A helical minibinder for an HxlR-family transcriptional regulator

A phenylalanine on one of the target's helices was the landmark of this site, offering a broad aromatic surface between a leucine and an isoleucine. The target was an HxlR-family transcriptional regulator from Bacteroidota, and the binder was a three-helix miniprotein of 67 residues. The structures and binding effects described here, however plausible, were computed rather than measured.

Target sequence: MAERKTNSSNYQNQSFLENKCPLNELLYSMSRRWTTDILFCIEEGKNRFSAIREELTYITDHILSDRLKVLEKSGLISRLQFPGMPPKVTYSLTDNGVELCRLLEQLCEFSSIIYEDKTVTALTA

Starting binder sequence: SPDEDEEKYQARFIQLVEGYLFVTAKQAGLLSPEEQQAILNSMREFAKSKGIDPEEIERFIEALMAQ

Co-folded model of the target and the binder:
Amino acid sequence: MAERKTNSSNYQNQSFLENKCPLNELLYSMSRRWTTDILFCIEEGKNRFSAIREELTYITDHILSDRLKVLEKSGLISRLQFPGMPPKVTYSLTDNGVELCRLLEQLCEFSSIIYEDKTVTALTA
Amino acid sequence: SPDEDEEKYQARFIQLVEGYLFVTAKQAGLLSPEEQQAILNSMREFAKSKGIDPEEIERFIEALMAQ
């Protein structure tokens, strides 16, 4: 597969230091409350708006809609709309979304070790 | 305030990611003692800039170093 023109041998791009760092932008996007929880819901098969809302009891519809739009725009999930009355919409992880979930699971495990407790802290507050 | 809560949540998420990377690199033998201190100081400065309690960041750092 041809890597995007961003196949970079440049581990410290000057634009990273002087402008926007794509990694920093991704981290800030992923660090917003609910984002990791939504990804994990979709990974577990909770793939419709109502199913995610039911799983994440305190999320508002506005926040859930916003997070899903950002995740789709970032290429981490795909939104699938099926014709019908009413139309049905589902979400699925892209290949990048699956890989990100694997990394996030490692981060969740690390969090449990660092905070020495049975409650998840920074990721579930 | 909700905005302040969100900013601190985000800061703690970023701190966790940085801590994970730090421990991974330290355990792989990739960080000199000087580099470890520089990274830890950077973590302190980040936490301070986001209003995180200094005692909280020091406990976090202590936990990182125990790994």
């Amino acid at each position: 597969m041809a890597e995007r023109k961003t196949n970079s041998s440049n581990y410290q791009n000057q634009s990273f230091l002087e402008n926007k760092c794509p990694l920093n932008e991704l981290l800030y996007s992923m660090s917003r409350r609910w984002t990791t929880d939504i990804l994990f819901c979709i990974e577990e098969g909770k793939n419709r708006f109502s199913a995610i809302r039911e799983e994440l009891t305190y999320i508002t519809d506005h926040i859930l809609s916003d997070r899903l739009k950002v995740l789709e725009k970032s290429g981490l999930i795909s939104r699938l709309q099926f014709p019908g009355m009413p139309p049905k919409v589902t979400y699925s992880l892209t290949d990048n979304g699956v890989e990100l979930c694997r990394l996030l699971e490692q981060l969740c495990e690390f969090s449990s070790i660092i905070y020495e407790d049975k409650t998840v802290t920074a990721l579930t507050a | 305030s909700p905005d302040e809560d969100e900013e601190k949540y985000q800061a703690r998420f970023i701190q966790l990611v940085e801590g994970y990377l730090f421990v991974t690199a330290k355990q792989a033998g990739l960080l000199s003692p000087e580099e470890q201190q520089a990274i830890l100081n950077s973590m302190r400065e980040f936490a301070k800039s986001k209003g995180i309690d200094p005692e909280e960041i020091e406990r976090f750092i202590e936990a990182l170093m125990a790994q």

In the starting model, binder helix 1 ran across the site. Its E6, Y9 and Q10 met the target's polar stretch of S31, R32 and R33, while its F13 lay against target M30, S31 and T36. Farther along, binder L16, V17, Y20 and V23 covered a mostly hydrophobic surface around target L27, L107 and the landmark F110. Binder F60, A63 and L64 in helix 3, with the terminal Q67, gathered around target I114. Each variant was made from, and compared with, the best design so far, called the template.

1. Q10→D, in binder helix 1, was predicted to diminish binding greatly. The glutamine had hydrogen-bonded to target S31 and rested against both S31 and R32. Aspartate still touched S31, but the hydrogen bond and the R32 contact were gone. An acid might have seemed a natural partner for the nearby target arginines, yet it formed no salt bridge, so its charge probably went uncompensated.

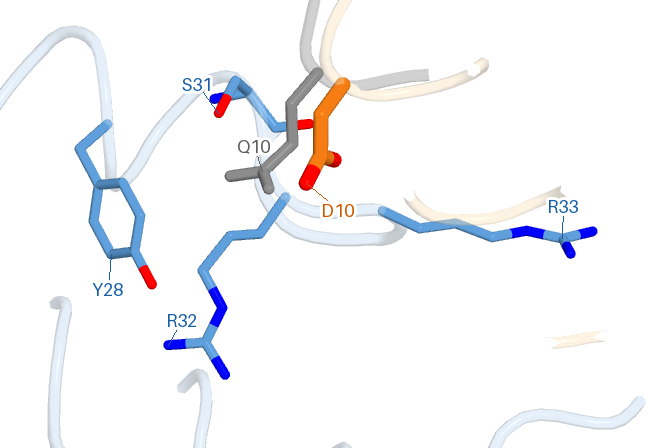
Binder Q10→D beside target S31, R32 and R33, with the old side chain in gray, the new one in orange and target residues in blue. Dashes in these pictures mark polar contacts in a single prediction; the description keeps to bonds found in a majority of the models.

2. I14→Q, a turn farther along helix 1, ranked far worse than the template. The isoleucine had only grazed target S31, and glutamine found no lasting partner. The neighboring binder Q10, however, lost its hydrogen bond to S31, which suggested that a peripheral hydrophobic residue could help keep a polar contact aligned.

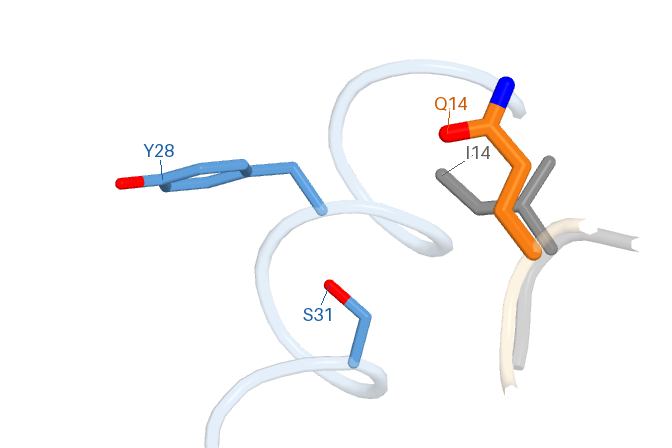
Binder I14→Q, shown with target Y28 and S31.

3. D5→Q and L16→Y, both in helix 1, were strongly disfavored by the calculation. Binder D5 had merely brushed target R33, whereas L16 had sat against target L107, F110 and S111. The variant could not be placed reliably on the target. Crowding by the larger tyrosine was a reasonable explanation, although the two substitutions were not separated.

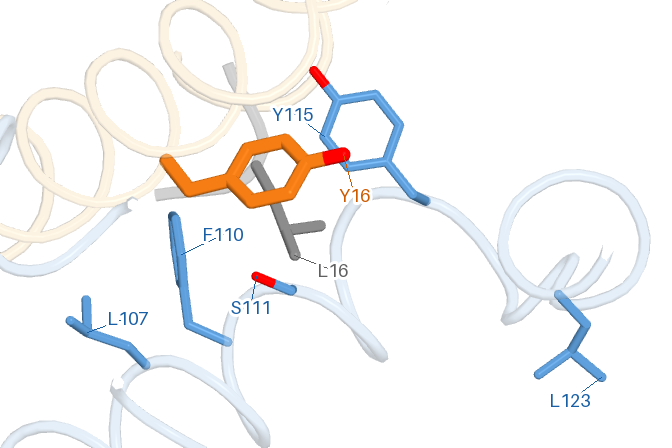
Binder L16→Y among target L107, F110, S111, Y115 and L123.

4. With E6→Y in helix 1 and F46→M in helix 2, predicted affinity was much lower. Binder E6 had hydrogen-bonded to the backbone of target R33, and F46 had made no regular contact with the target. No dependable arrangement of the complex emerged. Removing the acid near R33 could have been responsible, as could a disturbance of the binder's own packing at position 46.

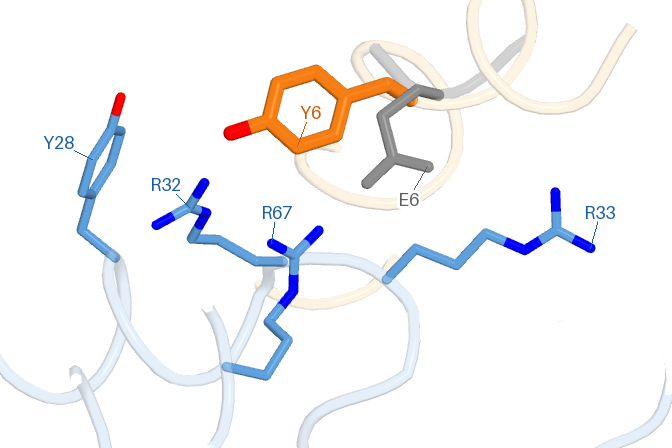
Binder E6→Y with target Y28, R32, R33 and R67.

5. Q15→L, in helix 1, left the ranking essentially unchanged. Neither glutamine nor leucine engaged the target consistently, so the added hydrophobic surface apparently had nothing to cover. The binder shifted on the target without any evident benefit, and the starting design remained the template.

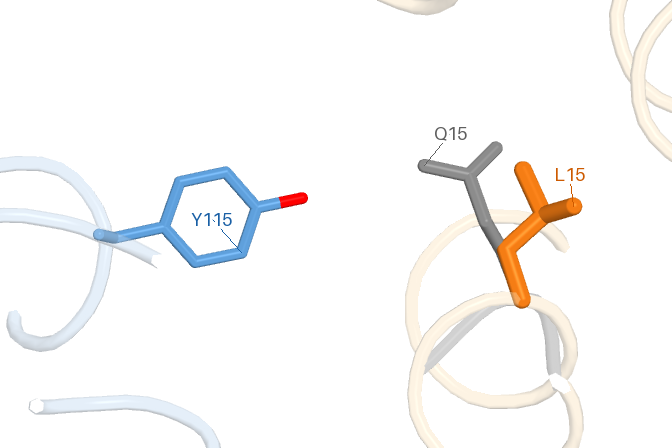
Binder Q15→L, shown with target Y115.

6. E6→D and Y20→L, both in helix 1, gave a variant about as likely to bind as the template, by the model. Aspartate replaced the hydrogen bond to the target R33 backbone with a salt bridge to that arginine. Leucine kept the tyrosine's packing against target L107 and F110 but could not hydrogen-bond to Q106. Elsewhere, binder Q10 traded target R32 for Y28, binder F13 gained target L27, and binder L64 lost target I114. These gains and losses may have cancelled, and neither substitution was kept.

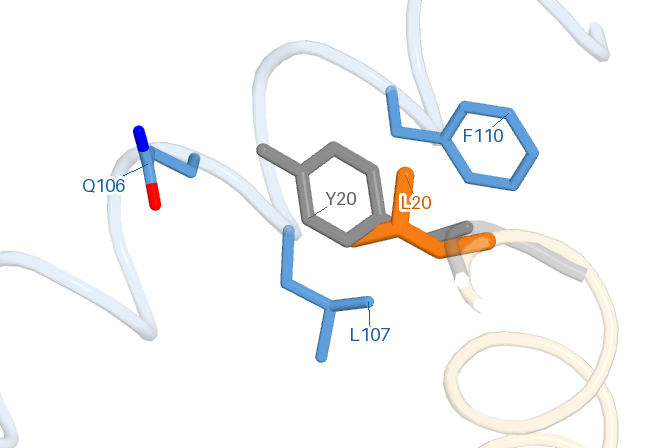
Binder Y20→L beside target Q106, L107 and F110.

7. Q10→S, in helix 1, was predicted to boost binding. Serine gave up the glutamine's contact with target R32, but kept a hydrogen bond to S31 and also bonded to that residue's backbone. Binder E6 now leaned on target R33 and no longer hydrogen-bonded to its backbone. Since aspartate had fared badly here, shortening alone was an unlikely explanation; a small neutral hydroxyl, able to donate as well as accept, seemed to suit S31. This variant became the template.

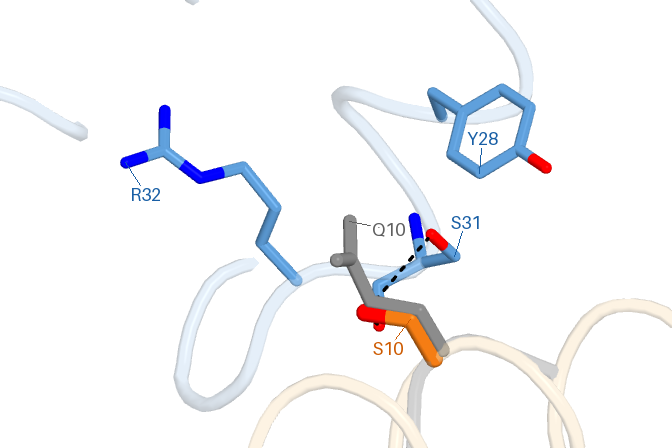
Binder Q10→S with target Y28, S31 and R32.

8. Y9→N, in helix 1, made the design much less likely to bind, by the model. In the template, the tyrosine lay against target R32, R33 and A122 and hydrogen-bonded to the A122 backbone. With asparagine, the binder's position became uncertain. The short amide presumably could not span the gap between the target's arginine loop and its C-terminal tail as the ring had.

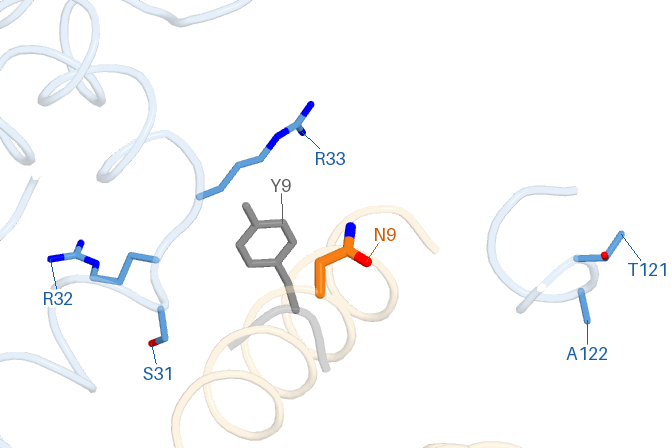
Binder Y9→N among target S31, R32, R33 and A122.

9. The calculation strongly disfavored E6→K, in helix 1. The template's glutamate rested on target R33 and formed a salt bridge with it, while the lysine variant had no well-defined binding mode. Reversing the charge probably turned attraction into repulsion. That reading also fitted the earlier paired substitutions, in which the variant with aspartate here held level and the one with tyrosine fell.

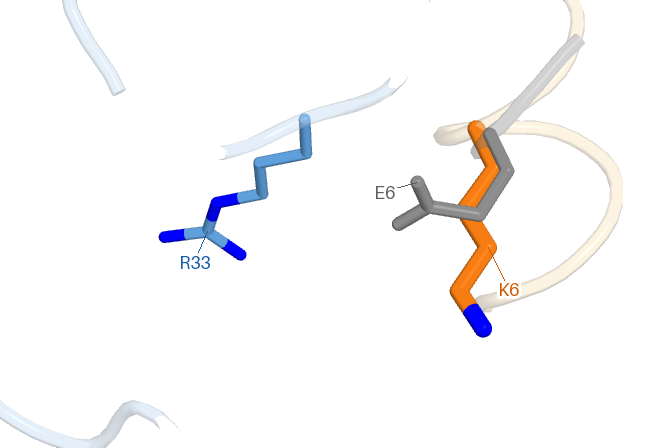
Binder E6→K beside target R33.

10. L64→I, in helix 3, made little difference to predicted affinity. Leucine had touched both target F110 and I114, whereas isoleucine, which branches closer to the backbone, reached only I114. The F110 contact from this position thus appeared dispensable when a similar hydrophobic side chain remained. The template kept its leucine.

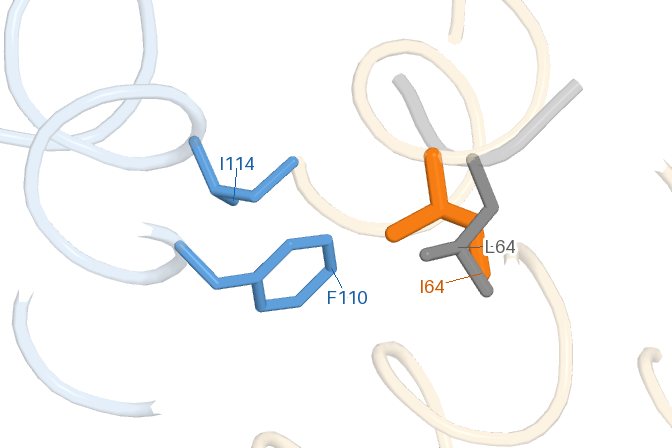
Binder L64→I with target F110 and I114.

11. Y9→F in helix 1, together with P33→K in helix 2, ranked better. Phenylalanine stayed against target R32 and R33 and touched T124, in place of the tyrosine's packing and hydrogen bond at A122. Binder position 33 had no persistent target contact as either proline or lysine. Set beside the asparagine result, this suggested that the ring mattered more than the hydroxyl. The gain could have come from the altered tail contact or from an effect of lysine on the binder itself, and both substitutions were carried forward.

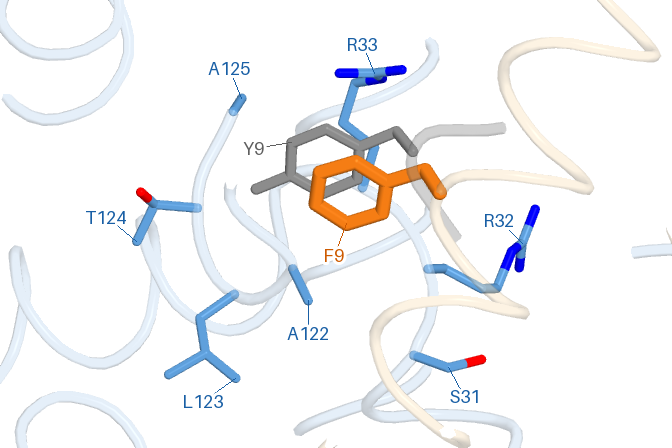
Binder Y9→F with target R32, R33 and the stretch from A122 to A125.

12. Predicted affinity was far lower after L64→R, in helix 3. The leucine had contacted target F110 in the current template, and the arginine variant yielded no trustworthy placement. Because isoleucine had lost that contact without penalty, the likelier problem was the arrival of a long, charged side chain at a hydrophobic patch.

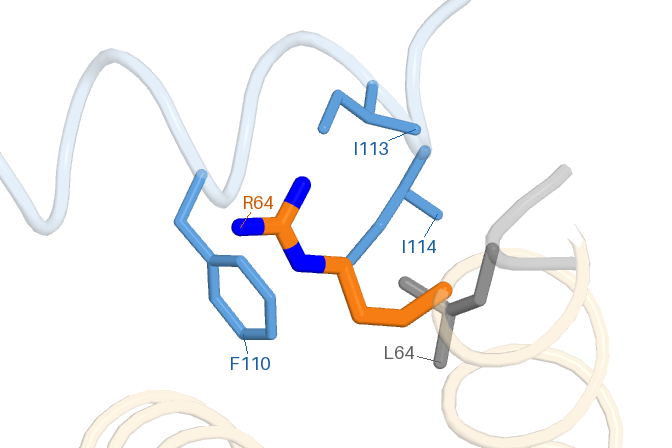
Binder L64→R beside target F110, I113 and I114.

13. F60→W, also in helix 3, ranked much worse. Tryptophan met target I114 and Y115 just as phenylalanine had, but the binder moved. Its A63 came away from target I114, while its F13 picked up target T36. The bulkier indole may have wedged helix 3 out of position, so that keeping the same partners did not mean keeping the same fit.

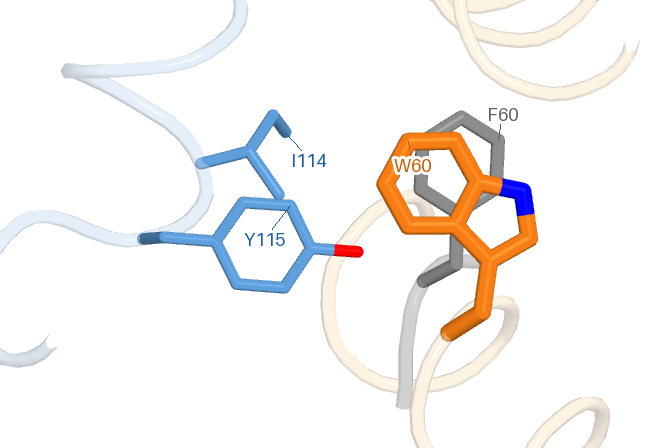
Binder F60→W with target I114 and Y115.

14. E4→K and R12→K, both in helix 1, were predicted to diminish binding sharply. Binder position 4 had no stable target contact before or after, but R12 had rested on target A122, and lysine did not. Binder F9 and L16 also lost target T124 and L123, respectively, although binder E6 regained its hydrogen bond to the target R33 backbone. The pattern suggested a loosened hold on the target's tail, though a contribution from the charge reversal at position 4 could not be excluded.

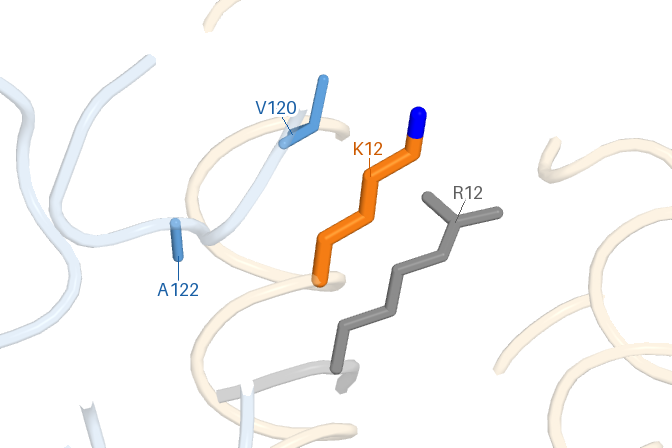
Binder R12→K, shown with target V120 and A122.

15. By the model, F13→L in helix 1 left the design far less likely to bind. The phenylalanine had nestled among target L27, M30, S31, A122 and L123, linking a helix to the tail. The leucine variant could not be positioned with any certainty. Although still hydrophobic, leucine probably lacked the reach and flat surface needed to fill that space.

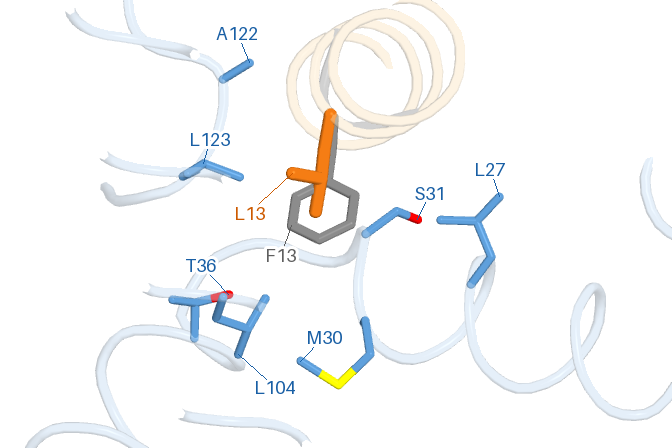
Binder F13→L, with the variant laid onto the earlier design's pose, among target L27, M30, S31, A122 and L123.

16. L16→I, in helix 1, was neither favored nor disfavored by the calculation. Isoleucine retained the leucine's contacts with target F110, S111, A122 and L123, and added L107 and Y115. The contacts did not explain why this wider reach brought no gain. Either aliphatic isomer seemed to serve, and leucine stayed in the template.

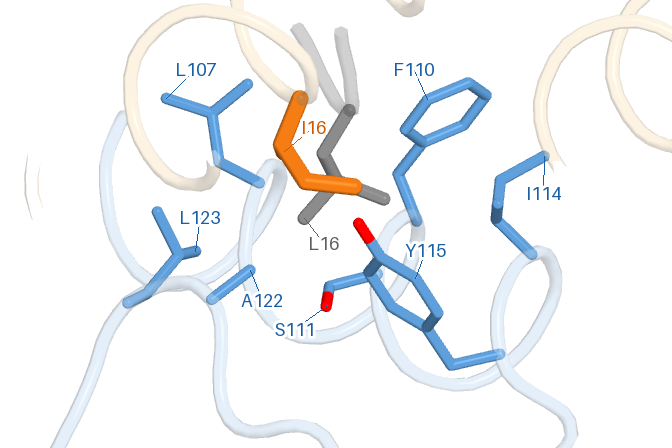
Binder L16→I among target L107, F110, S111, Y115, A122 and L123.

17. F13→Y, in helix 1, gave higher predicted affinity. Tyrosine preserved the ring's contacts with target L27, M30, S31 and L123, let go of A122, and formed a hydrogen bond to T36. Taken with the leucine result, this implied a pocket suited to an aromatic ring, with a polar partner within reach of an added hydroxyl. The substitution was kept.

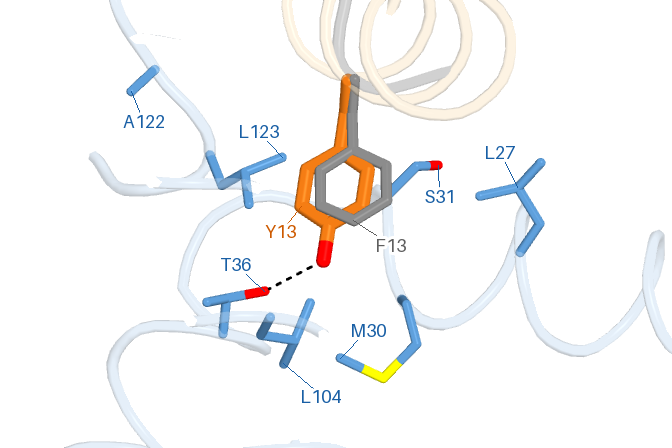
Binder F13→Y among target L27, M30, S31, T36 and L123.

The best design overall was that last variant, which carried Y9→F, Q10→S, F13→Y and P33→K. It ranked far better than the starting design, and its interface was predicted with confidence.

Final binder sequence: SPDEDEEKFSARYIQLVEGYLFVTAKQAGLLSKEEQQAILNSMREFAKSKGIDPEEIERFIEALMAQ

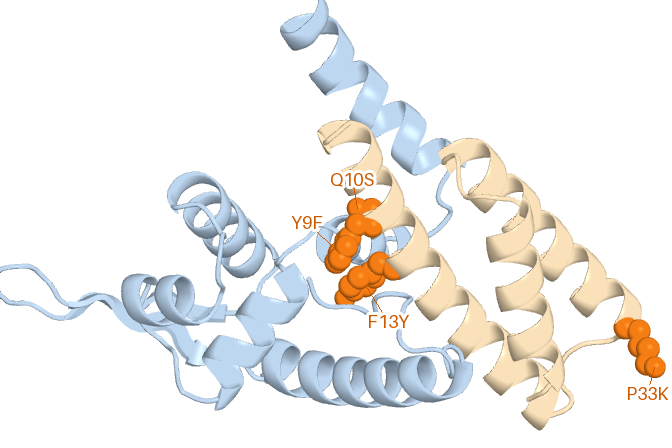
The whole final complex, with the target in pale blue, the binder in pale orange and the side chains that differ from the start as orange spheres.

Against this target, the predictions favored an interface carried mainly by one face of binder helix 1. They preferred an acid at position 6 to pair with target R33, an aromatic ring at 9 to lie against target R32, R33 and the tail, and a small hydroxyl at 10 to hydrogen-bond with target S31. At binder position 13, tyrosine did best, combining packing around target L27 and M30 with a hydrogen bond to T36.

The rest of the favored interface was largely hydrophobic. Binder I14 and V17 ended against target L27, and binder L16, Y20 and V23 covered target F110, although positions 17 and 23 were never varied. Helix 3 completed the surface around target I114, where phenylalanine was preferred to tryptophan at binder position 60. Leucine and isoleucine served about equally at binder positions 16 and 64.

On the binder, the predictions argued against a positive charge at 6 or 64, aspartate at 10, a polar amide at 14, and loss of the ring at 9 or 13. Tyrosine at 6 or 16 and lysine at 12 were also suspect, though seen only in paired substitutions. Overall, the calculation favored closely fitted hydrophobic side chains, with polar groups placed where the target offered them a partner.